# Design review: a nanobody against a DUF5615 family PIN-like protein

The most distinctive feature of this site is a loop tyrosine, set between a lysine and a phenylalanine, that offers a broad aromatic face to a binder. The target is a DUF5615 family PIN-like protein from the Bacteroidota/Chlorobiota group, and the sequence used may be one domain of it. The binder is a nanobody. Nothing here has been tested at the bench: structures and binding effects alike are a model's predictions.

Target sequence: MVRFLVDANLPKYFSFWSSDEYLHVSDLGTDLLDSQTWTYAKNNQLTIISKDSDFSARIINKEPPPKVIHVKIGNMKIGELYDFIGKRWEEILEMNTKCKLVKAYSDKILGVD

Starting nanobody: EVQLLESGGGLVQPGGSLRLSCAASGRTSSIYSMGWFRQAPGKGREFVATIDLNRGGAYYGDSVKGRFTISRDNSKNTAYLQMNSLRAEDTAVYYCAAGTNPYFVSPDEEEYDYWGQGTQVTVSS

This is the structural model for those sequences.
Amino acid sequence: MVRFLVDANLPKYFSFWSSDEYLHVSDLGTDLLDSQTWTYAKNNQLTIISKDSDFSARIINKEPPPKVIHVKIGNMKIGELYDFIGKRWEEILEMNTKCKLVKAYSDKILGVD
Amino acid sequence: EVQLLESGGGLVQPGGSLRLSCAASGRTSSIYSMGWFRQAPGKGREFVATIDLNRGGAYYGDSVKGRFTISRDNSKNTAYLQMNSLRAEDTAVYYCAAGTNPYFVSPDEEEYDYWGQGTQVTVSS
């Protein structure tokens, strides 16, 4: 059952989101606008995973769905992303159950509700 | 330094089922994905399925989605391809492949470093 929508600024075939729970925006079409991504996630009650601040800004004055996981770790090589997600993903997901927005930094995880 | 051995190919009637196995040996701790590709006579090699050995996530080619299931048994270093509702167009040599990249589980054959010799699957009445 799909739970997450991974934005285009994150790699599609990344091993952490290779399961049936994840859908990448490229599976929906080429060059989707942020508004189209938002609408799809809302209609399907998904959490958007993105490096883009646009979704985190959008959720501030809105109610879920969707929820947002904002990956705020700057430009990382794929191995650094893998290590970061491997260390923090359970914590991020746990906070996502409680908060409409999770901001994931290299040194901290912040929940906003 | 990883060897892949396919088994389970053979002749089957349309609508039938087969289960392919691919046993990995050697430095199996270095592989992170296993998958299947196939090549029919006169055609290029086509992606069939792949699986993340650690997380179990899988991708399927469009022509087999819903009919084939890939799985793995890490205790035996073996991947399986359960092929159901077989059709004449599934006739091909099926190749097992293993990838060493821990970060990706991909349908692109360039991501796979080790290959088996292939096993023939023939779907014919």
């Amino acid at each position: 059952m799909v739970r997450f929508l991974v934005d285009a600024n994150l790699p599609k075939y990344f091993s952490f989101w290779s399961s049936d729970e994840y859908l990448h925006v490229s599976d929906l079409g080429t060059d989707l606008l942020d508004s189209q991504t938002w609408t799809y996630a809302k209609n399907n009650q998904l959490t958007i995973i993105s490096k883009d601040s646009d979704f985190s800004a959008r959720i501030i004055n809105k109610e879920p769905p969707p929820k947002v996981i904002h990956v705020k770790i700057g430009n990382m090589k794929i191995g650094e992303l893998y290590d970061f997600i491997g260390k923090r993903w359970e914590e991020i997901l746990e906070m996502n159950t409680k908060c409409k927005l999770v901001k994931a930094y290299s040194d901290k995880i912040l929940g906003v509700d | 330094e990883v060897q892949l051995l396919e088994s389970g190919g053979g002749l089957v009637q349309p609508g039938g089922s087969l289960r392919l196995s691919c046993a990995a040996s050697g430095r199996t701790s270095s592989i992170y994905s296993m998958g299947w590709f196939r090549q029919a006579p006169g055609k290029g090699r086509e992606f069939v399925a792949t699986i993340d050995l650690n997380r179990g996530g899988a991708y399927y080619g469009d022509s087999v989605k819903g009919r084939f299931t890939i799985s793995r048994d890490n205790s035996k270093n073996t991947a399986y391809l359960q092929m159901n509702s077989l059709r004449a167009e599934d006739t091909a040599v099926y190749y097992c492949a293993a990838g060493t990249n821990p970060y990706f589980v991909s349908p692109d054959e360039e991501e796979y470093d080790y290959w088996g010799q292939g096993t023939q699957v023939t779907v014919s009445s």

Numbering runs sequentially along each chain, not by an antibody scheme. The tyrosine is target Tyr13. Around it lie the rest of the loop, from Pro11 to Asp20, and a helical patch of Ile78, Gly79 and Tyr82. In the starting model, CDR3 covers Tyr13 with Phe104, Ser106 and Pro107, while binder Tyr103 reaches the helical patch. CDR2 contributes Arg55, near Phe16 and Tyr82, and Tyr59, near Tyr13 and Ser18. Each variant below is compared with the incumbent, the best design so far.

## 1. Y59K

Y59K, in CDR2, brings a predicted gain and becomes the incumbent. Tyr59 rests against target Tyr13 and Ser18. Lys59 gives up Tyr13, keeps Ser18 and forms a salt bridge with target Asp20. The backbones of binder Ala58 and Tyr60 also gain hydrogen bonds to Asp20. The likely reason is charge: lysine is positive and Asp20 negative, a match tyrosine cannot offer.

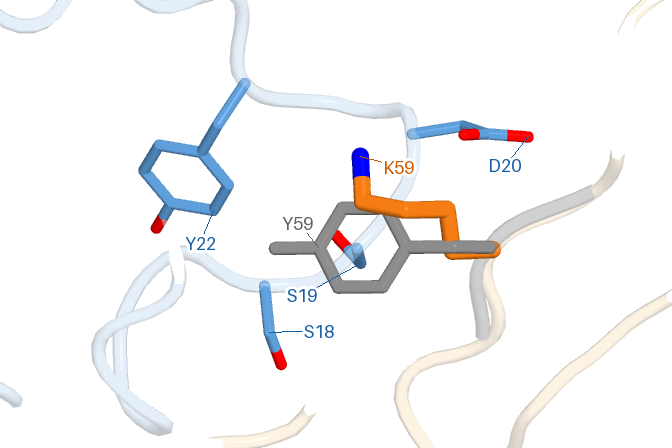
Close-up of Y59K, with the old binder laid onto the new pose: old side chain gray, new one orange, and target residues including Ser18 and Asp20 blue. Here and below, any dashes link polar atoms that lie close in one sampled model; some don't hold up in repeat predictions, and the text doesn't count them.

## 2. R55Y/K59R

The double variant R55Y/K59R, both in CDR2, is expected to be a weaker binder, so the incumbent stays. Tyr55 keeps contact with Phe16 and Tyr82 and adds Gly86, but loses arginine's hydrogen bonds to Ser15 and Tyr82. Arg59 is still positive, yet it turns to Tyr13, Ser18 and the backbone of Lys12, and the salt bridge with Asp20 disappears. So do the backbone hydrogen bonds from Ala58 and Tyr60. Losing those polar links may explain the result, but the two mutations cannot be separated.

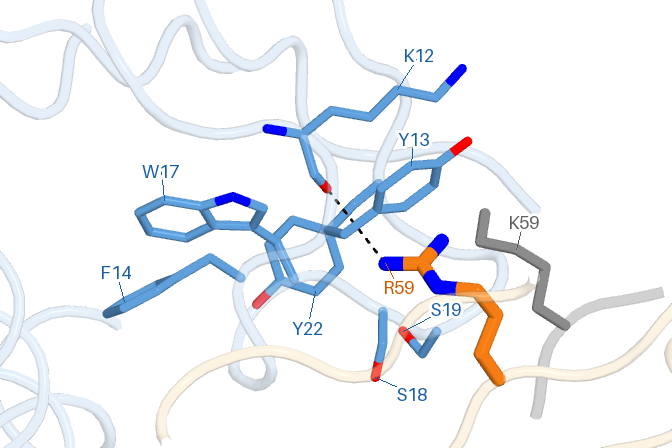
Close-up of K59R, with target residues including Lys12, Tyr13 and Ser18.

## 3. S106R

With S106R, in CDR3, the modelled interaction gets stronger, and the variant replaces the incumbent. Both the old serine and the new arginine sit against target Tyr13. Elsewhere, Lys59 gains contact with Asp20 and Val105 with Ser18, while Arg55 loses its contact and hydrogen bond with Tyr82. A plausible reason is size, since arginine's longer side chain can offer more surface to the tyrosine ring than serine can.

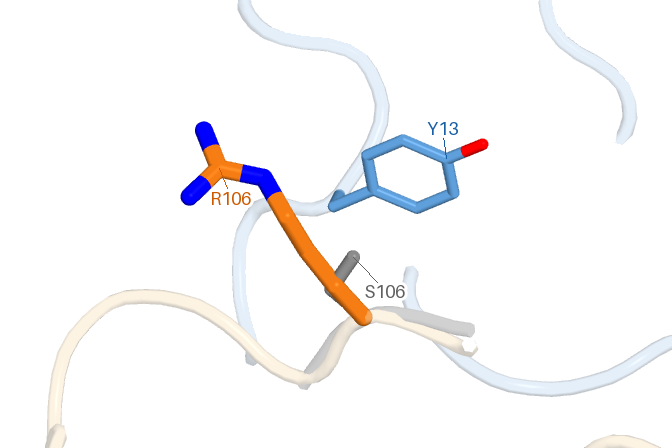
Close-up of S106R, with target Tyr13.

## 4. Y103I

Y103I, in CDR3, is computed to be unfavorable and is not carried forward. Tyr103 lies against Ile78, Gly79 and Tyr82, and its backbone hydrogen-bonds to Ser15. Ile103 keeps those backbone bonds and the contacts with Ile78 and Tyr82, gains Phe14 and loses Gly79. The backbone is therefore not the difference; the loss probably reflects the missing aromatic ring.

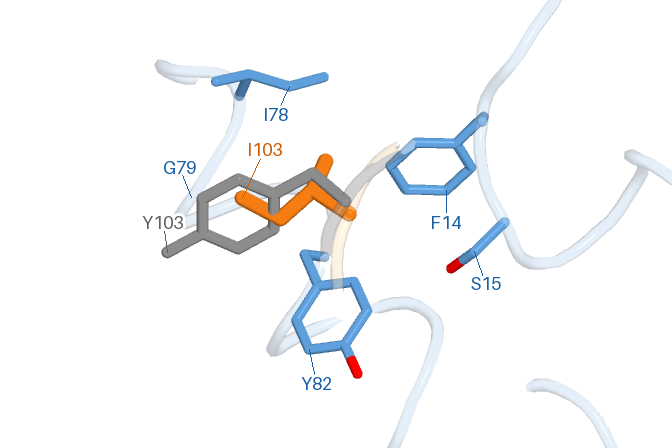
Close-up of Y103I, with target residues including Ile78, Gly79 and Tyr82.

## 5. V105I

The mutation V105I, in CDR3, is predicted to be advantageous, and the variant becomes the incumbent. The residue's backbone stays paired with that of target Tyr13 in both models. Val105 touches Ser15 and Ser18; Ile105 touches only Ser15. The contacts therefore don't explain the gain. One possibility is that isoleucine adds hydrophobic bulk while keeping valine's branching close to the backbone.

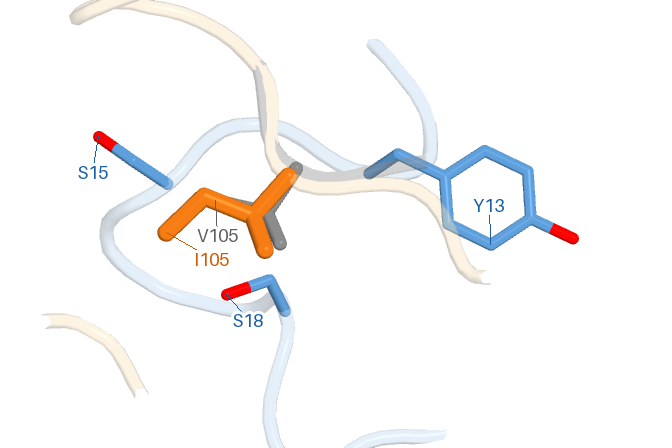
Close-up of V105I, with target residues Tyr13, Ser15 and Ser18.

## 6. Y103N

A predicted loss follows from Y103N, and the incumbent stays. Asn103 holds the backbone pairing with Ser15 and even adds a second backbone hydrogen bond to it, as does Phe104. Its side chain, however, reaches only Ile78, where tyrosine also meets Gly79 and Tyr82. Arg55 loses its hydrogen bond to Ser15 as well. Asparagine is small and polar, and probably a poor substitute for an aromatic ring here.

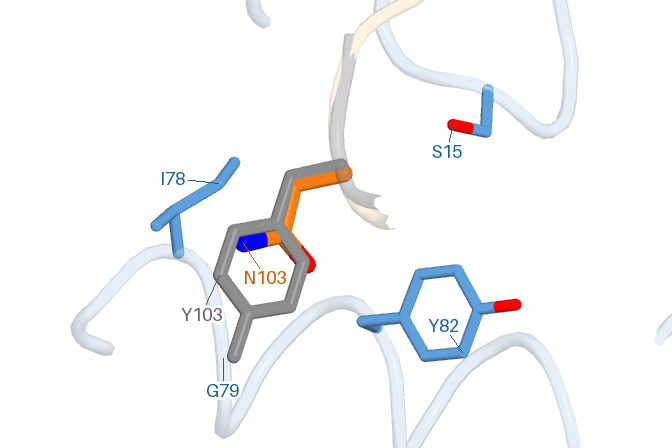
Close-up of Y103N, with target residues Ser15, Ile78, Gly79 and Tyr82.

## 7. F104I/I105L

Changing neighbors in CDR3, F104I/I105L is predicted to be severely damaging, and the incumbent stays. Phe104 spans Pro11, Tyr13, Phe14 and Ile78; Ile104 keeps only Tyr13 and Ile78. Leu105 retains the backbone pairing with Tyr13 but shifts its side-chain contact from Ser15 to Ser18. Farther off, Lys59 loses both its contact and its salt bridge with Asp20, though Tyr103 gains a backbone hydrogen bond to Ser15. Lost aromatic surface could contribute, but this variant alone cannot say which mutation does the harm.

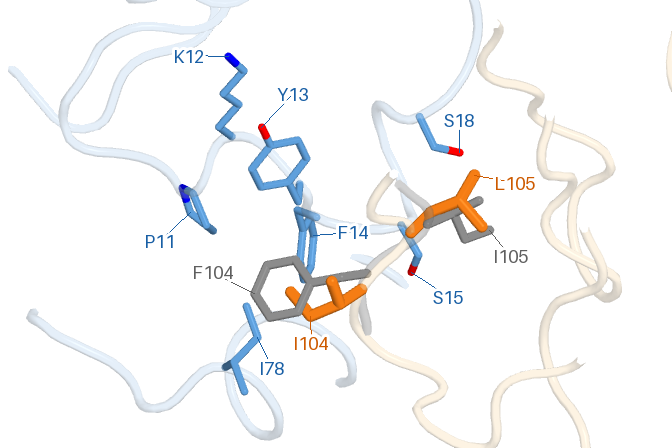
Close-up of F104I/I105L, with target residues including Pro11, Tyr13, Phe14 and Ser18.

## 8. P102M/E109A

P102M/E109A, two more CDR3 mutations, is computed to be favorable and becomes the incumbent. Pro102 hydrogen-bonds to Ser15 through its backbone. Met102 keeps that bond and adds side-chain contact with Tyr82, plausibly because its flexible hydrophobic chain suits an aromatic neighbor. Residue 109 has no steady target contact as either glutamate or alanine. Its share of the gain is unknown, so methionine cannot take all the credit.

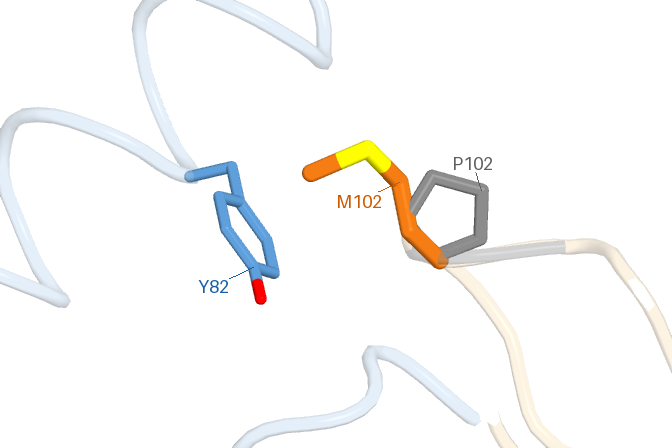
Close-up of P102M, with target Tyr82.

## 9. I105L

Taken alone, I105L is expected to make a much weaker binder, and the incumbent stays. Leu105 keeps the backbone pairing with Tyr13 but trades Ser15 for Ser18. Lys59 loses contact with Asp20, though not its salt bridge, and Phe104 loses Pro11. Leucine and isoleucine are equally large and greasy, so side-chain shape is the likely culprit. This also shows that leucine is enough to cause a large predicted loss without F104I, whose own effect stays unresolved.

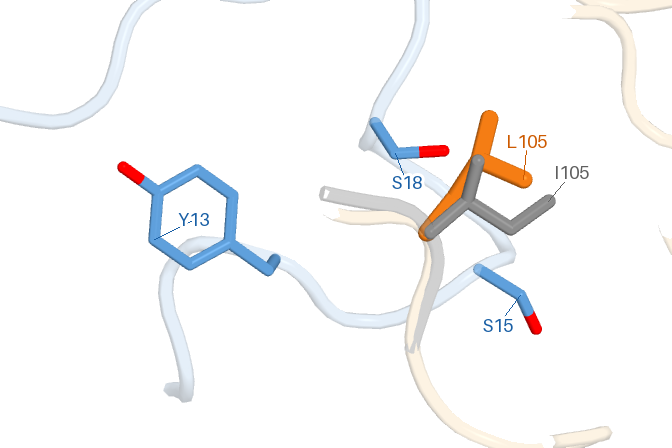
Close-up of I105L, with target residues Tyr13, Ser15 and Ser18.

## 10. M102F

For M102F, the modelled interaction gets weaker, and the incumbent stays. Both side chains touch Tyr82, but with Phe102 the backbone hydrogen bond to Ser15 is gone. An extra aromatic ring does not make up for it. Phenylalanine's rigid bulk may disturb the backbone here.

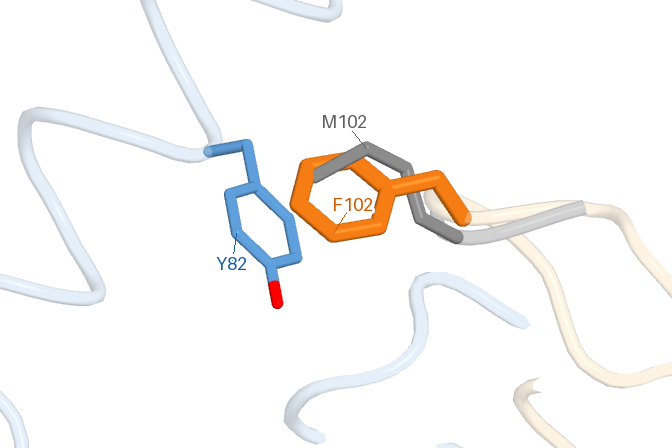
Close-up of M102F, with target Tyr82.

## 11. G57D

G57D, in CDR2, is predicted to be damaging, and the incumbent stays. Residue 57 only grazes target Ser19, before and after. Arg55 gains a hydrogen bond to the backbone of Ser15, while Phe104 loses Pro11. The contacts give no clear answer; a new negative charge near a loop that carries Asp20 may be unwelcome.

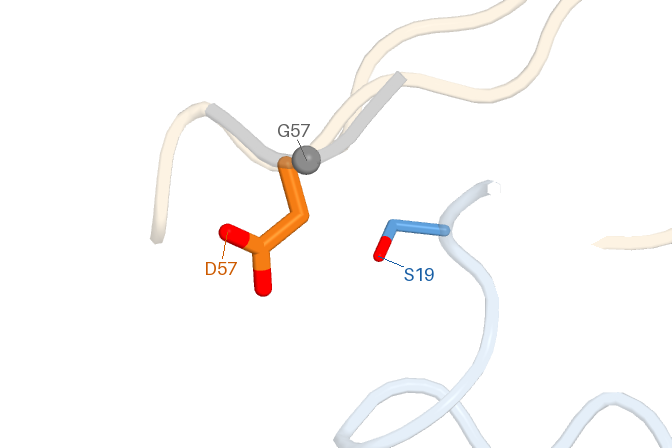
Close-up of G57D, with target Ser19.

## 12. M102A

M102A is predicted to be tolerated, with binding about unchanged, so the incumbent keeps its place. Ala102 preserves the backbone hydrogen bond to Ser15 and loses the side-chain contact with Tyr82. That contact therefore seems to be worth little in the model.

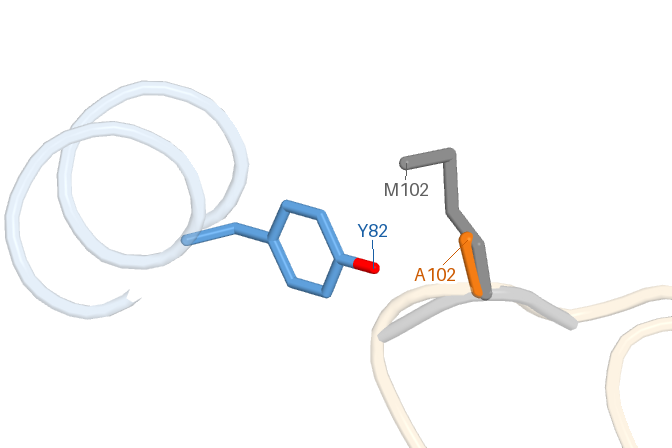
Close-up of M102A, with target Tyr82.

## 13. Y103E

Y103E brings a large predicted loss, and the incumbent stays. The model cannot place this variant with confidence, so no new contacts can be read from it. What is at stake is tyrosine's contact with Ile78, Gly79 and Tyr82 and its backbone pairing with Ser15. Glutamate's negative charge is probably a poor match for this largely hydrophobic patch.

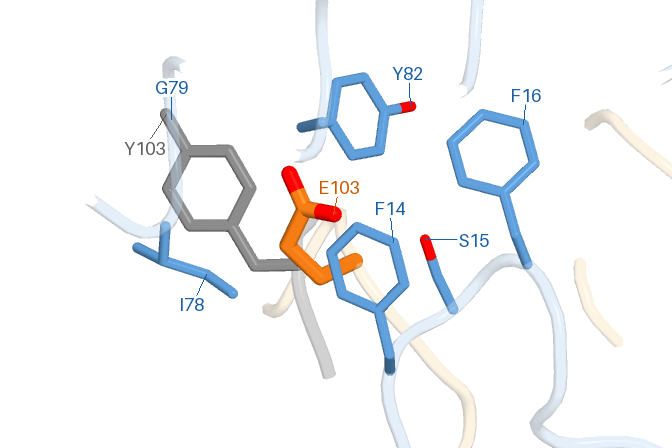
Close-up of Y103E, laid onto the earlier design's pose, with target residues including Ile78, Gly79 and Tyr82.

## 14. K59D

K59D is computed to be strongly unfavorable, and the incumbent stays. Lys59 touches Asp20 and forms a salt bridge with it. Asp59 contacts Ser19 instead, and the backbone hydrogen bond from Tyr60 to Asp20 is lost too. Like charges repel, which likely explains why an aspartate fares so badly here.

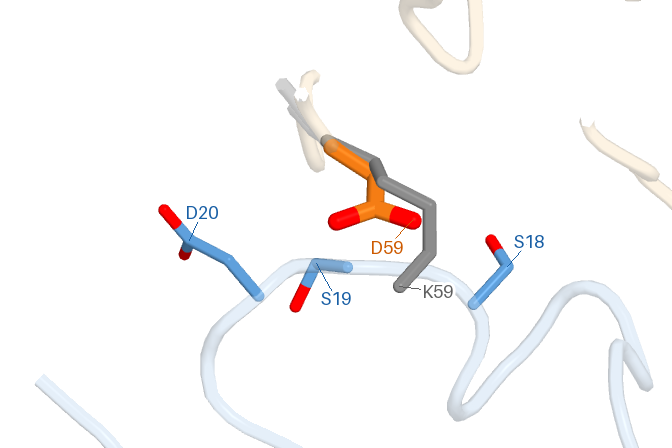
Close-up of K59D, with target residues Ser18, Ser19 and Asp20.

## 15. F104N

The variant F104N is expected to be a far weaker binder, and the incumbent stays. Asn104 still touches Tyr13 and its side chain hydrogen-bonds to the backbone of Phe14, but contact with Pro11, Ile78 and the Phe14 side of the pocket is lost. Arg55 gains contact with Ser15, and Tyr103 a backbone hydrogen bond to it. These polar gains apparently do not repay the lost hydrophobic surface.

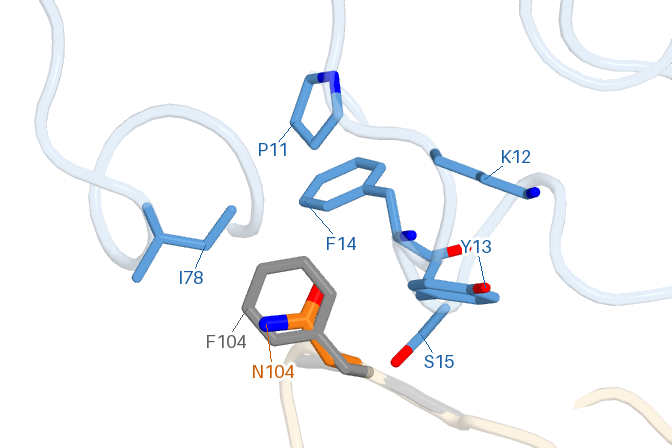
Close-up of F104N, with target residues including Pro11, Tyr13, Phe14 and Ile78.

## 16. Y103R

Y103R is predicted to be highly damaging, and the incumbent stays. Arg103 keeps the backbone pairing with Ser15 and contact with Gly79 and Tyr82, but loses Ile78. A positive charge probably sits poorly where an uncharged aromatic ring meets a hydrophobic residue.

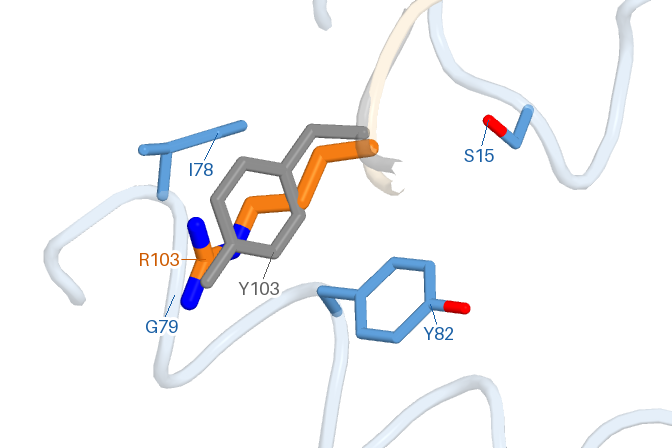
Close-up of Y103R, with target residues Ser15, Ile78, Gly79 and Tyr82.

## The overall best

The best design is the variant from section 8, carrying Y59K, S106R, V105I, P102M and E109A. It is predicted to bind far better than the starting nanobody, and its modelled interface is confident.

Final nanobody: EVQLLESGGGLVQPGGSLRLSCAASGRTSSIYSMGWFRQAPGKGREFVATIDLNRGGAKYGDSVKGRFTISRDNSKNTAYLQMNSLRAEDTAVYYCAAGTNMYFIRPDAEEYDYWGQGTQVTVSS

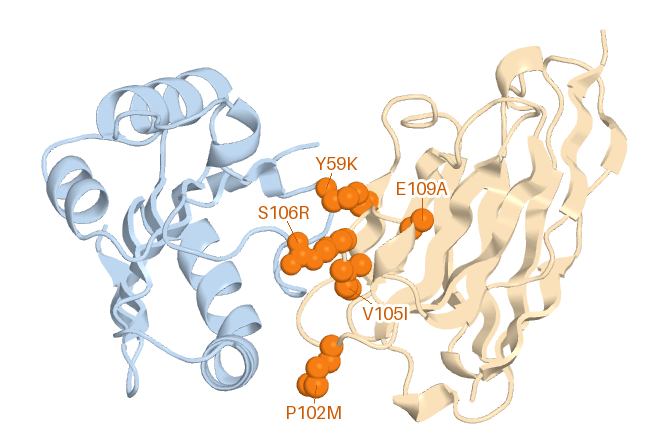
The whole final complex, with the target pale blue, the binder pale orange, and the side chains that differ from the start shown as orange spheres.

## What this target wants from a binder

The predictions favor a CDR3 that covers Tyr13 and the Ile78–Tyr82 patch, with CDR2 holding Asp20. Position 103 favors tyrosine: isoleucine and asparagine weaken the modelled interaction, and either charge costs far more. Position 104 favors phenylalanine; asparagine is clearly poor, while isoleucine was seen only alongside a harmful leucine.

Position 105 favors isoleucine over valine, and leucine is best avoided despite its equal size. Position 59 favors lysine, which pairs with Asp20. Aspartate there is strongly disfavored, and arginine looks no safer, although it was modelled only together with R55Y. Position 106 favors arginine over serine against Tyr13.

Position 102 is more forgiving: methionine and alanine score alike in the model, and both keep the backbone bond to Ser15 that phenylalanine loses. Glycine is favored over aspartate at position 57. The value of alanine at 109 remains open, because it was never separated from P102M.